The target is the flagellar basal body rod protein FlgB from Lysobacter.

Target sequence: MSSEITIDAVRLALGMQEMQARVASTNIANANRPGAQALRVNFSALQQSLGDIASGSGSGDMASELLDAEAALQSAGPIVSGLPINLDQEVGSMVIAGTRYQALGEALSRQFGLMRLAISGRS

Starting minibinder sequence: MEKLLEELEEFYKRPGGFKGEQKNAVKSLRKQKGGKDHKKLIKKIKKAIKKIEDLTEEVLEEIEEAME

Predicted complex (target, then binder):
């Protein structure tokens, strides 16, 4: 996988977490408004696309896979759910988004560790 | 790899980014005067902020060790 494709995939994964955090923040801000309904996003298609890109198991054209992933992010929402806002659920969603951000950082740290070993073995 | 580290930090800190949304949520919870329940929710968010900031320090430490 080229370094440019890896960076683009990371940006899209971060964008997913940012959108989830933004939607949760908006819901929390609206929690006291009478009749307010929770906004939602659906990332199922994006999560599948990013998983395929990261594992290298996608179709043979990675640039096309990244374009599909971008489209999935743009179409994920937000949508009006018709349900009342639940603060515990919204804070939980924001914490989960933070956990996913941490997991991405830990995965990148493991790649730094592998690169460190390769550099040490060659210098 | 240094560019990926910059993307992680910039994504988190940029205006309207992840840290900003976490801080806005804390502000909203404070304004709503929800008492004990809102204090617990604020604690959860603040704990998440600290964990993310600590991750950045760990990644920098890994890079410094690779330079031995």
């Amino acid at each position: 996988m080229s370094s440019e494709i890896t960076i683009d995939a990371v940006r899209l994964a971060l964008g997913m977490q940012e959108m989830q955090a933004r939607v949760a923040s908006t819901n929390i801000a609206n929690a006291n408004r009478p009749g307010a309904q929770a906004l939602r996003v659906n990332f199922s298609a994006l999560q599948q696309s990013l998983g395929d890109i990261a594992s290298g198991s996608g179709s043979g054209d990675m640039a096309s896979e990244l374009l599909d992933a971008e489209a999935a992010l743009q179409s994920a929402g937000p949508i009006v759910s018709g349900l009342p806002i639940n603060l515990d659920q919204e804070v939980g969603s924001m914490v989960i988004a933070g956990t996913r951000y941490q997991a991405l950082g830990e995965a990148l740290s493991r790649q730094f560790g592998l690169m460190r070993l390769a550099i040490s073995g060659r210098s | 790899m240094e560019k990926l580290l910059e993307e992680l930090e910039e994504f988190y800190k940029r205006p309207g980014g992840f840290k900003g949304e976490q801080k806005n949520a804390v502000k909203s919870l404070r304004k709503q005067k929800g008492g004990k329940d809102h204090k617990k929710l604020i604690k959860k968010i603040k704990k998440a902020i600290k964990k993310i900031e600590d991750l950045t320090e760990e990644v920098l430490e890994e890079i410094e060790e690779a330079m031995e």

Every structure and every change in binding described here is computed, not measured.

The first candidate, His38Leu/Ile52Ser, is expected to show much weaker binding than the starting design, which remains the running best. Originally, binder Ile52 rests against target Gly98, Tyr101 and Gln102, while binder His38 only grazes target Leu87. The variant cannot be placed reliably on the target. Trading a hydrophobic side chain for a small polar serine plausibly costs packing, although the two replacements cannot be judged separately.

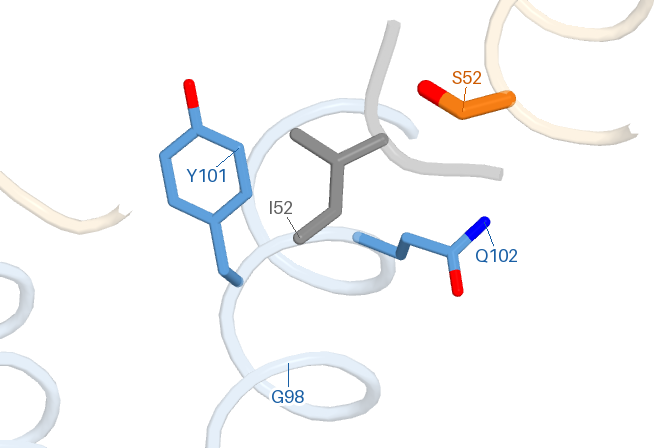
Ile52Ser overlaid on the earlier pose near target Gly98, Tyr101 and Gln102, with the old side chain gray, the new one orange and target residues blue. These views use one predicted model apiece and draw its polar contacts as dashes; the text goes by what most predictions agree on, which may be fewer bonds.

Carrying Leu29Tyr/Ile52Met, the binder is predicted to attach far less firmly. Binder Leu29, on the first helix, normally meets target Ile28 and Leu87, and Ile52 lies on the binder's second helix. No dependable complex emerges. Both new side chains can make hydrophobic contacts, so the trouble may be shape.

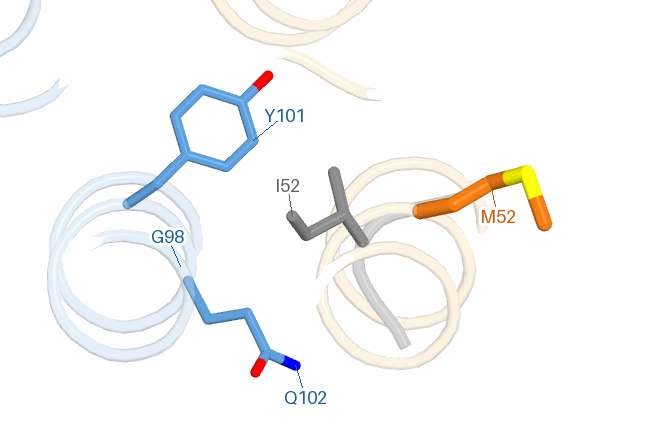
Ile52Met overlaid on the earlier pose, beside target Gly98, Tyr101 and Gln102.

With Leu8Ala/Phe18Asp, modelled binding is much looser than for the running best. Binder Leu8 ordinarily contacts target Leu14, Tyr101 and Leu108, and binder Phe18 covers target Gln17, Ala21, Ala97 and Gly98. The new arrangement is uncertain, but both replacements remove nonpolar surface, and aspartate probably suits a patch of alanines and glycine poorly.

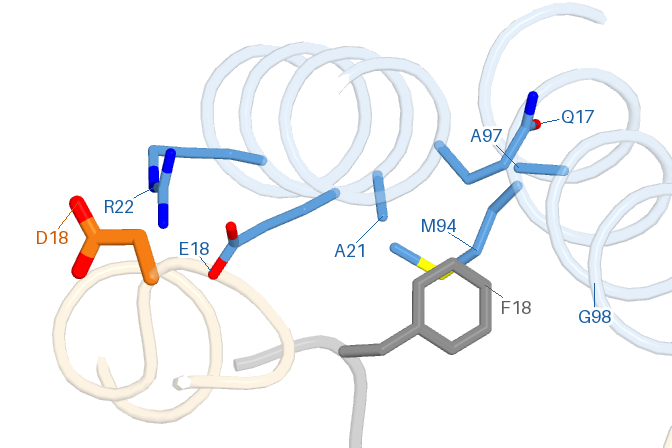
Phe18Asp overlaid on the earlier pose, near target Gln17, Ala21, Ala97 and Gly98.

Predicted affinity for Glu21Met/Ser28Ile drops sharply. Binder Glu21 forms a salt bridge with target Arg22 and a side-chain hydrogen bond with target Ser25, interactions that methionine is ill equipped to replace. Binder Ser28 lies against target Ile28 and Ala29, where isoleucine might be crowded. Without a trustworthy pose, the cause stays open.

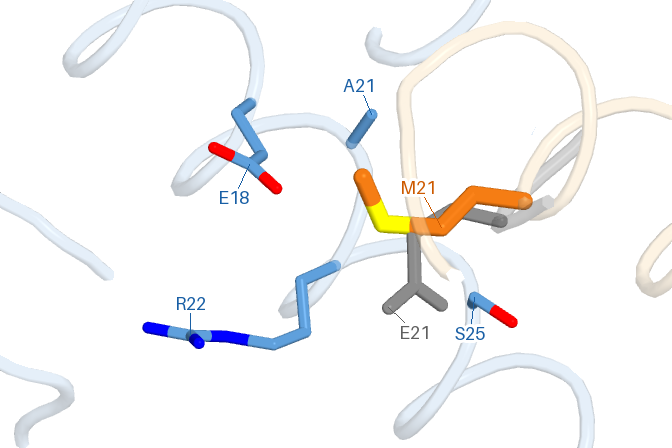
Glu21Met with target Glu18, Ala21, Arg22 and Ser25.

The Met1Ser/Ala25Ile candidate is expected to bind much more weakly than the running best. Binder Met1, in the terminal loop, touches target Gln111, Phe112 and Met115, while binder Ala25 sits against target Met94. The variant has no convincing placement. Serine may give up packing at the terminus, or isoleucine may overfill a space that suits a methyl group.

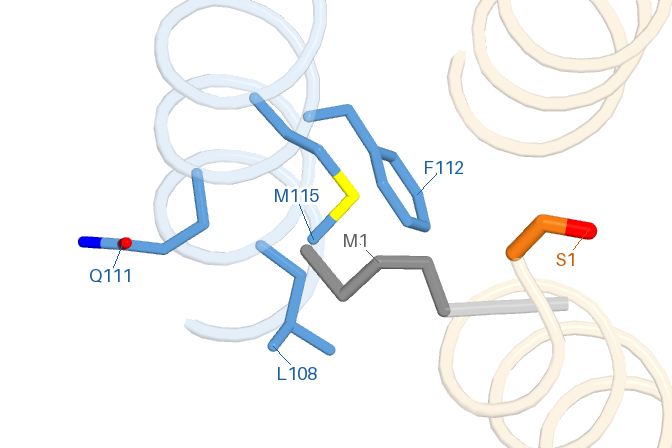
Met1Ser overlaid on the earlier pose, near target Gln111, Phe112 and Met115.

Carrying Leu8Trp/Leu29Tyr/Ile45Met, the binder is predicted to hold less firmly. All three positions face hydrophobic target residues: position 8 meets Leu14 and Leu108, position 29 meets Ile28 and Leu87, and position 45 meets Val91 and Met94. The new contacts cannot be assigned, but larger or differently shaped side chains may disturb that fit.

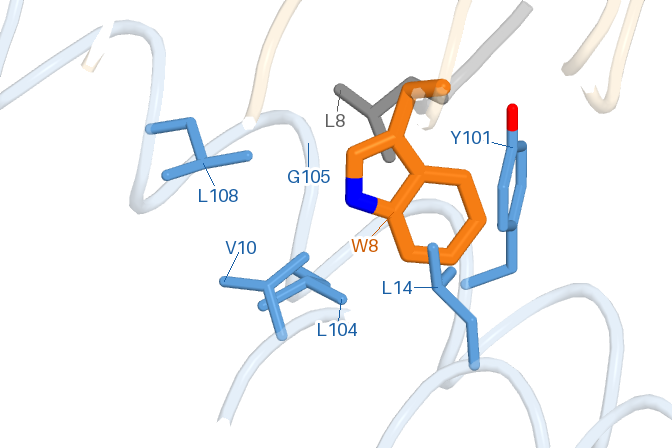
Leu8Trp overlaid on the earlier pose, among target Leu14, Tyr101 and Leu108.

For Glu21Ile/Gln22Glu, computed binding is about level with the running best, which stays in place. Binder Ile21 loses the salt bridge but still lies against target Ala21, Arg22 and Ser25, keeping the backbone hydrogen bond to Ser25. Binder Glu22 gives up the glutamine's contact with target Met94. The salt bridge thus appears dispensable, and its loss alone is unlikely to explain the Glu21Met/Ser28Ile result.

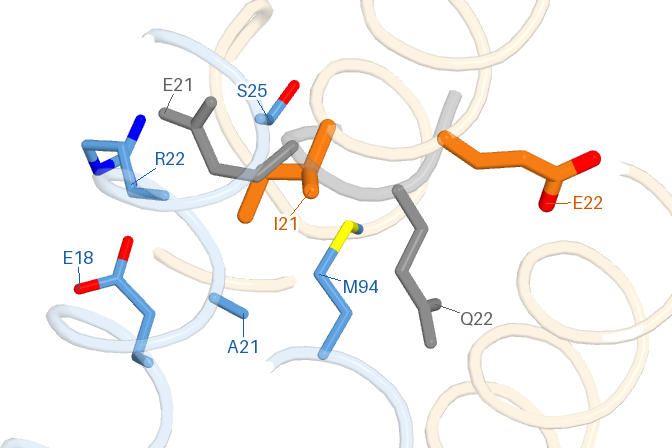
Glu21Ile/Gln22Glu with target Ala21, Arg22, Ser25 and Met94.

Predicted affinity for Lys51Val/Ala66Trp goes down. Binder Val51 keeps the lysine's contact with target Gln102, and binder Trp66 reaches target Met115 and Ile119 as well as Arg116, which alanine already touched. Elsewhere, binder Leu8 loses its packing and backbone hydrogen bond with target Tyr101. That also happens with Glu21Ile/Gln22Glu at no evident cost, so the contacts do not explain the decline.

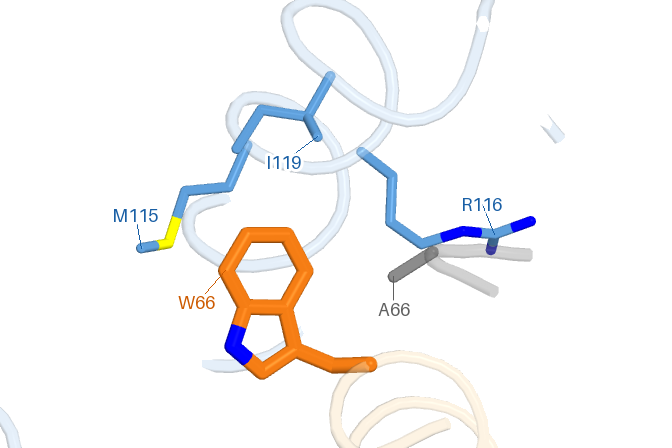
Ala66Trp near target Met115, Arg116 and Ile119, with the old binder overlaid on the new pose.

The Glu21Asp/Ala25Val/Ile63Val candidate is expected to show far weaker binding, and its position on the target is unresolved. Aspartate keeps the charge facing target Arg22 but has less reach, and binder Val63 offers target Phe112 less surface than isoleucine does. Binder Val25 again puts a branched side chain beside target Met94, adding to the suspicion that room there is limited.

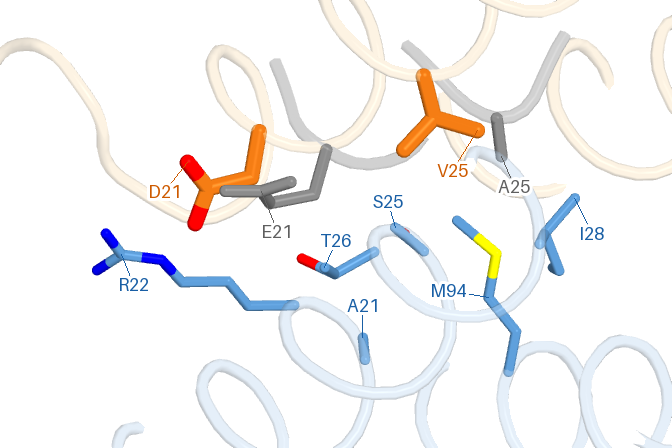
Glu21Asp/Ala25Val with target Arg22, Ser25, Ile28 and Met94.

Carrying Glu21Asn/Ser28Phe, the binder is predicted to attach less firmly. Asparagine removes the charge opposite target Arg22, and phenylalanine brings a large ring to where serine meets target Ile28 and Ala29. No reliable pose results. Crowding would fit both bulky replacements at binder position 28, though each comes with a change at 21.

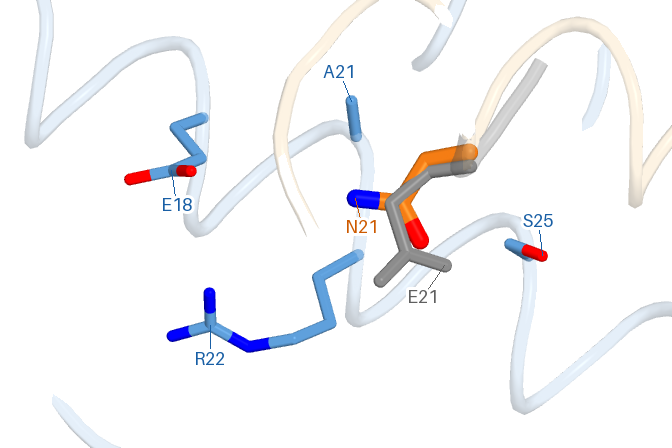
Glu21Asn with target Glu18, Ala21, Arg22 and Ser25.

With Leu41Tyr/Lys44Arg, modelled binding is much tighter, and both replacements are carried forward in the new running best. On the second helix, binder Tyr41 meets the same target residues as leucine did: Leu87, Asp88 and Val91. A broad ring with a polar hydroxyl may suit this partly hydrophobic, partly charged patch. Binder Arg44 only brushes target Asp88, Val91, Gly92 and Val95, whereas lysine leaned on Val91. This points toward the tyrosine, but neither replacement is tested alone, and the binder's distant Met1 also changes partners.

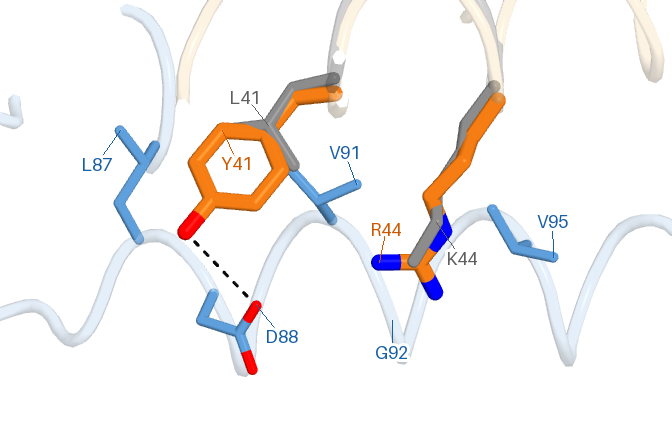
Leu41Tyr/Lys44Arg with target Leu87, Asp88, Val91, Gly92 and Val95.

Predicted affinity for Phe11Leu/Pro15Leu/Glu21Thr goes up, and all three replacements join the running best. Binder Phe11 contacted target Leu14, Glu18 and Tyr101, whereas Leu11 meets target Leu108. Binder Leu15 now rests on target Tyr101, where proline made no lasting contact. Binder Thr21 stays against target Ala21 and Arg22 without the salt bridge. Removing proline may also steady the first helix, since proline cannot donate a backbone hydrogen bond, but the gain belongs to the three together.

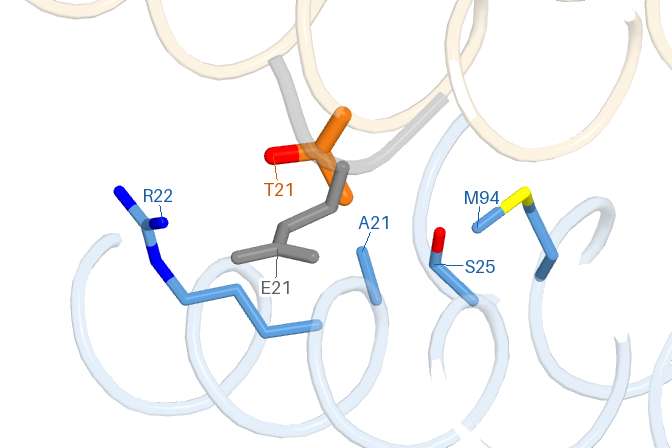
Glu21Thr with target Ala21, Arg22, Ser25 and Met94.

The Met1Asp/Arg44Met/Glu58Val candidate is expected to bind about as well as the running best and is not kept. Binder Met44 settles onto target Val91 and Val95, and Val58 removes a binder negative charge close to target Glu106. However, binder Asp1 only skims target Ile119, where methionine packed against both Arg116 and Ile119. Gains and losses may cancel, or each may be small.

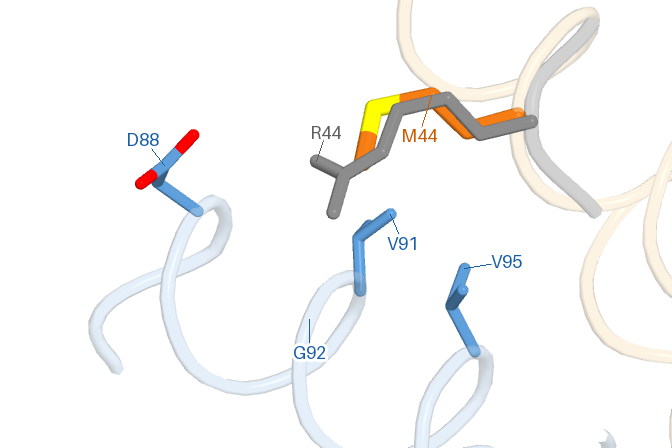
Arg44Met with target Asp88, Val91, Gly92 and Val95.

Carrying Leu15Tyr/Ala25Gln, the binder is predicted to attach far less firmly. In the running best, binder Leu15 meets target Tyr101, and binder Ala25 fits against target Ser25 and Met94. The variant yields no credible complex. Three different larger residues at position 25 have now accompanied large losses, which suggests a tight space, although the tyrosine could also contribute.

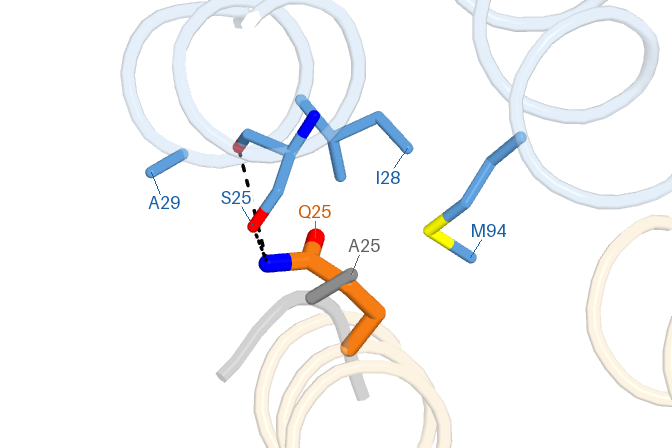
Ala25Gln with target Ser25, Ile28, Ala29 and Met94.

For Leu4Asn/Leu55Phe, computed binding is on par with the running best, so neither replacement is retained. Binder Asn4 keeps contact with target Met115 but loses Phe112 and Arg116. Binder Phe55 covers target Gln102, Gly105 and Glu106 just as leucine does, suggesting room for a ring. A salt bridge also appears between binder Arg44 and target Asp88, without a net benefit.

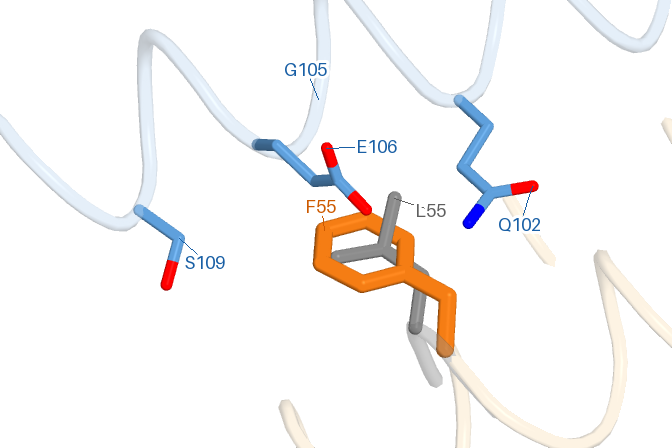
Leu55Phe with target Gln102, Gly105, Glu106 and Ser109.

Predicted affinity for Leu8Gln/Arg44Gln stays about the same, and the running best is unchanged. Binder Gln8 preserves leucine's contact with target Phe112, and binder Gln44, like arginine, only grazes target Val91 and Val95. Elsewhere, binder Glu62 exchanges its salt bridge with target Arg116 for a hydrogen bond to target Ser109. Both replaced positions seem to tolerate a neutral polar side chain.

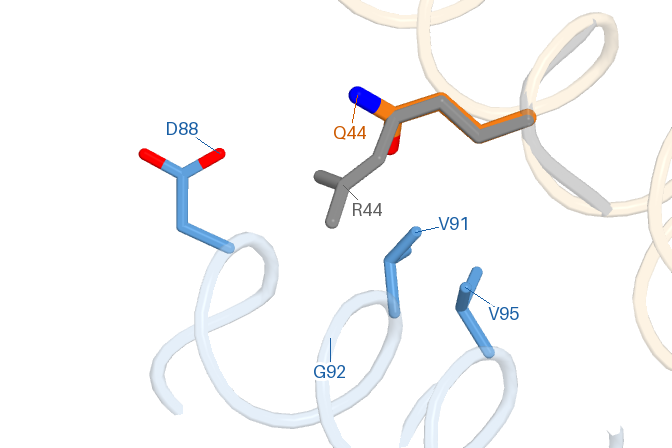
Arg44Gln with target Asp88, Val91, Gly92 and Val95.

The Glu10Lys/Gln22Arg/Glu62Gln candidate is expected to show much weaker binding than the running best. Binder Lys10 loses the glutamate's slight contact with target Arg11, and binder Gln62 loses the salt bridge to target Arg116. Binder Arg22 gains packing on target Met94 and a hydrogen bond to its backbone. The previous candidate loses the same bridge without evident harm, so that alone is an unlikely cause. All three replacements make the binder more positive, which may be unfavorable against a target face bearing Arg11, Arg22 and Arg116.

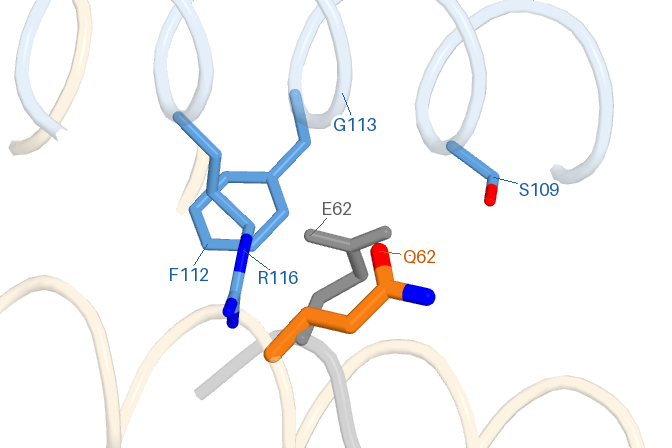
Glu62Gln with target Ser109, Phe112, Gly113 and Arg116.

The best design overall carries Phe11Leu/Pro15Leu/Glu21Thr/Leu41Tyr/Lys44Arg. It is predicted to bind far more strongly than the starting design, and its interface is modelled with confidence.

Final sequence: MEKLLEELEELYKRLGGFKGTQKNAVKSLRKQKGGKDHKKYIKRIKKAIKKIEDLTEEVLEEIEEAME

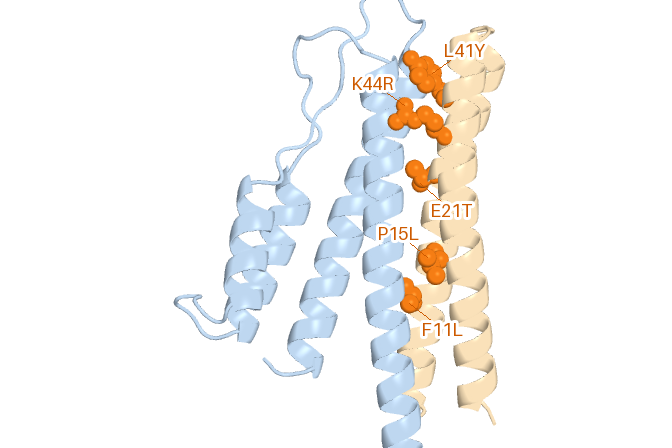
The final complex, with the target pale blue, the binder pale orange and side chains that differ from the start as orange spheres.

The predictions favor a binder that lays two helices along FlgB with mostly hydrophobic contacts. On the first helix, they favor leucines at 11 and 15 against target Leu108 and Tyr101, phenylalanine at 18 over target Ala21, Ala97 and Gly98, and leucine at 29 against target Ile28 and Leu87. On the second, they favor tyrosine at 41 on target Leu87, Asp88 and Val91, isoleucine at 45 on target Val91 and Met94, and isoleucine at 52 on target Tyr101 and Gln102. Acidic residues complement this packing, with binder Glu7 pairing with target Arg11, and binder Glu62 and Glu65 with target Arg116. Binder position 21 accepts threonine or isoleucine without a salt bridge, position 44 tolerates varied chemistry, and position 55 takes leucine or phenylalanine.

Because every candidate combines replacements, rules for single positions remain inferences. With that caution, the predictions favor keeping binder positions 25 and 28 small, and avoiding a charge at 18, a reshaped side chain at 29 or 52, and a broad shift toward positive charge opposite the target's arginines.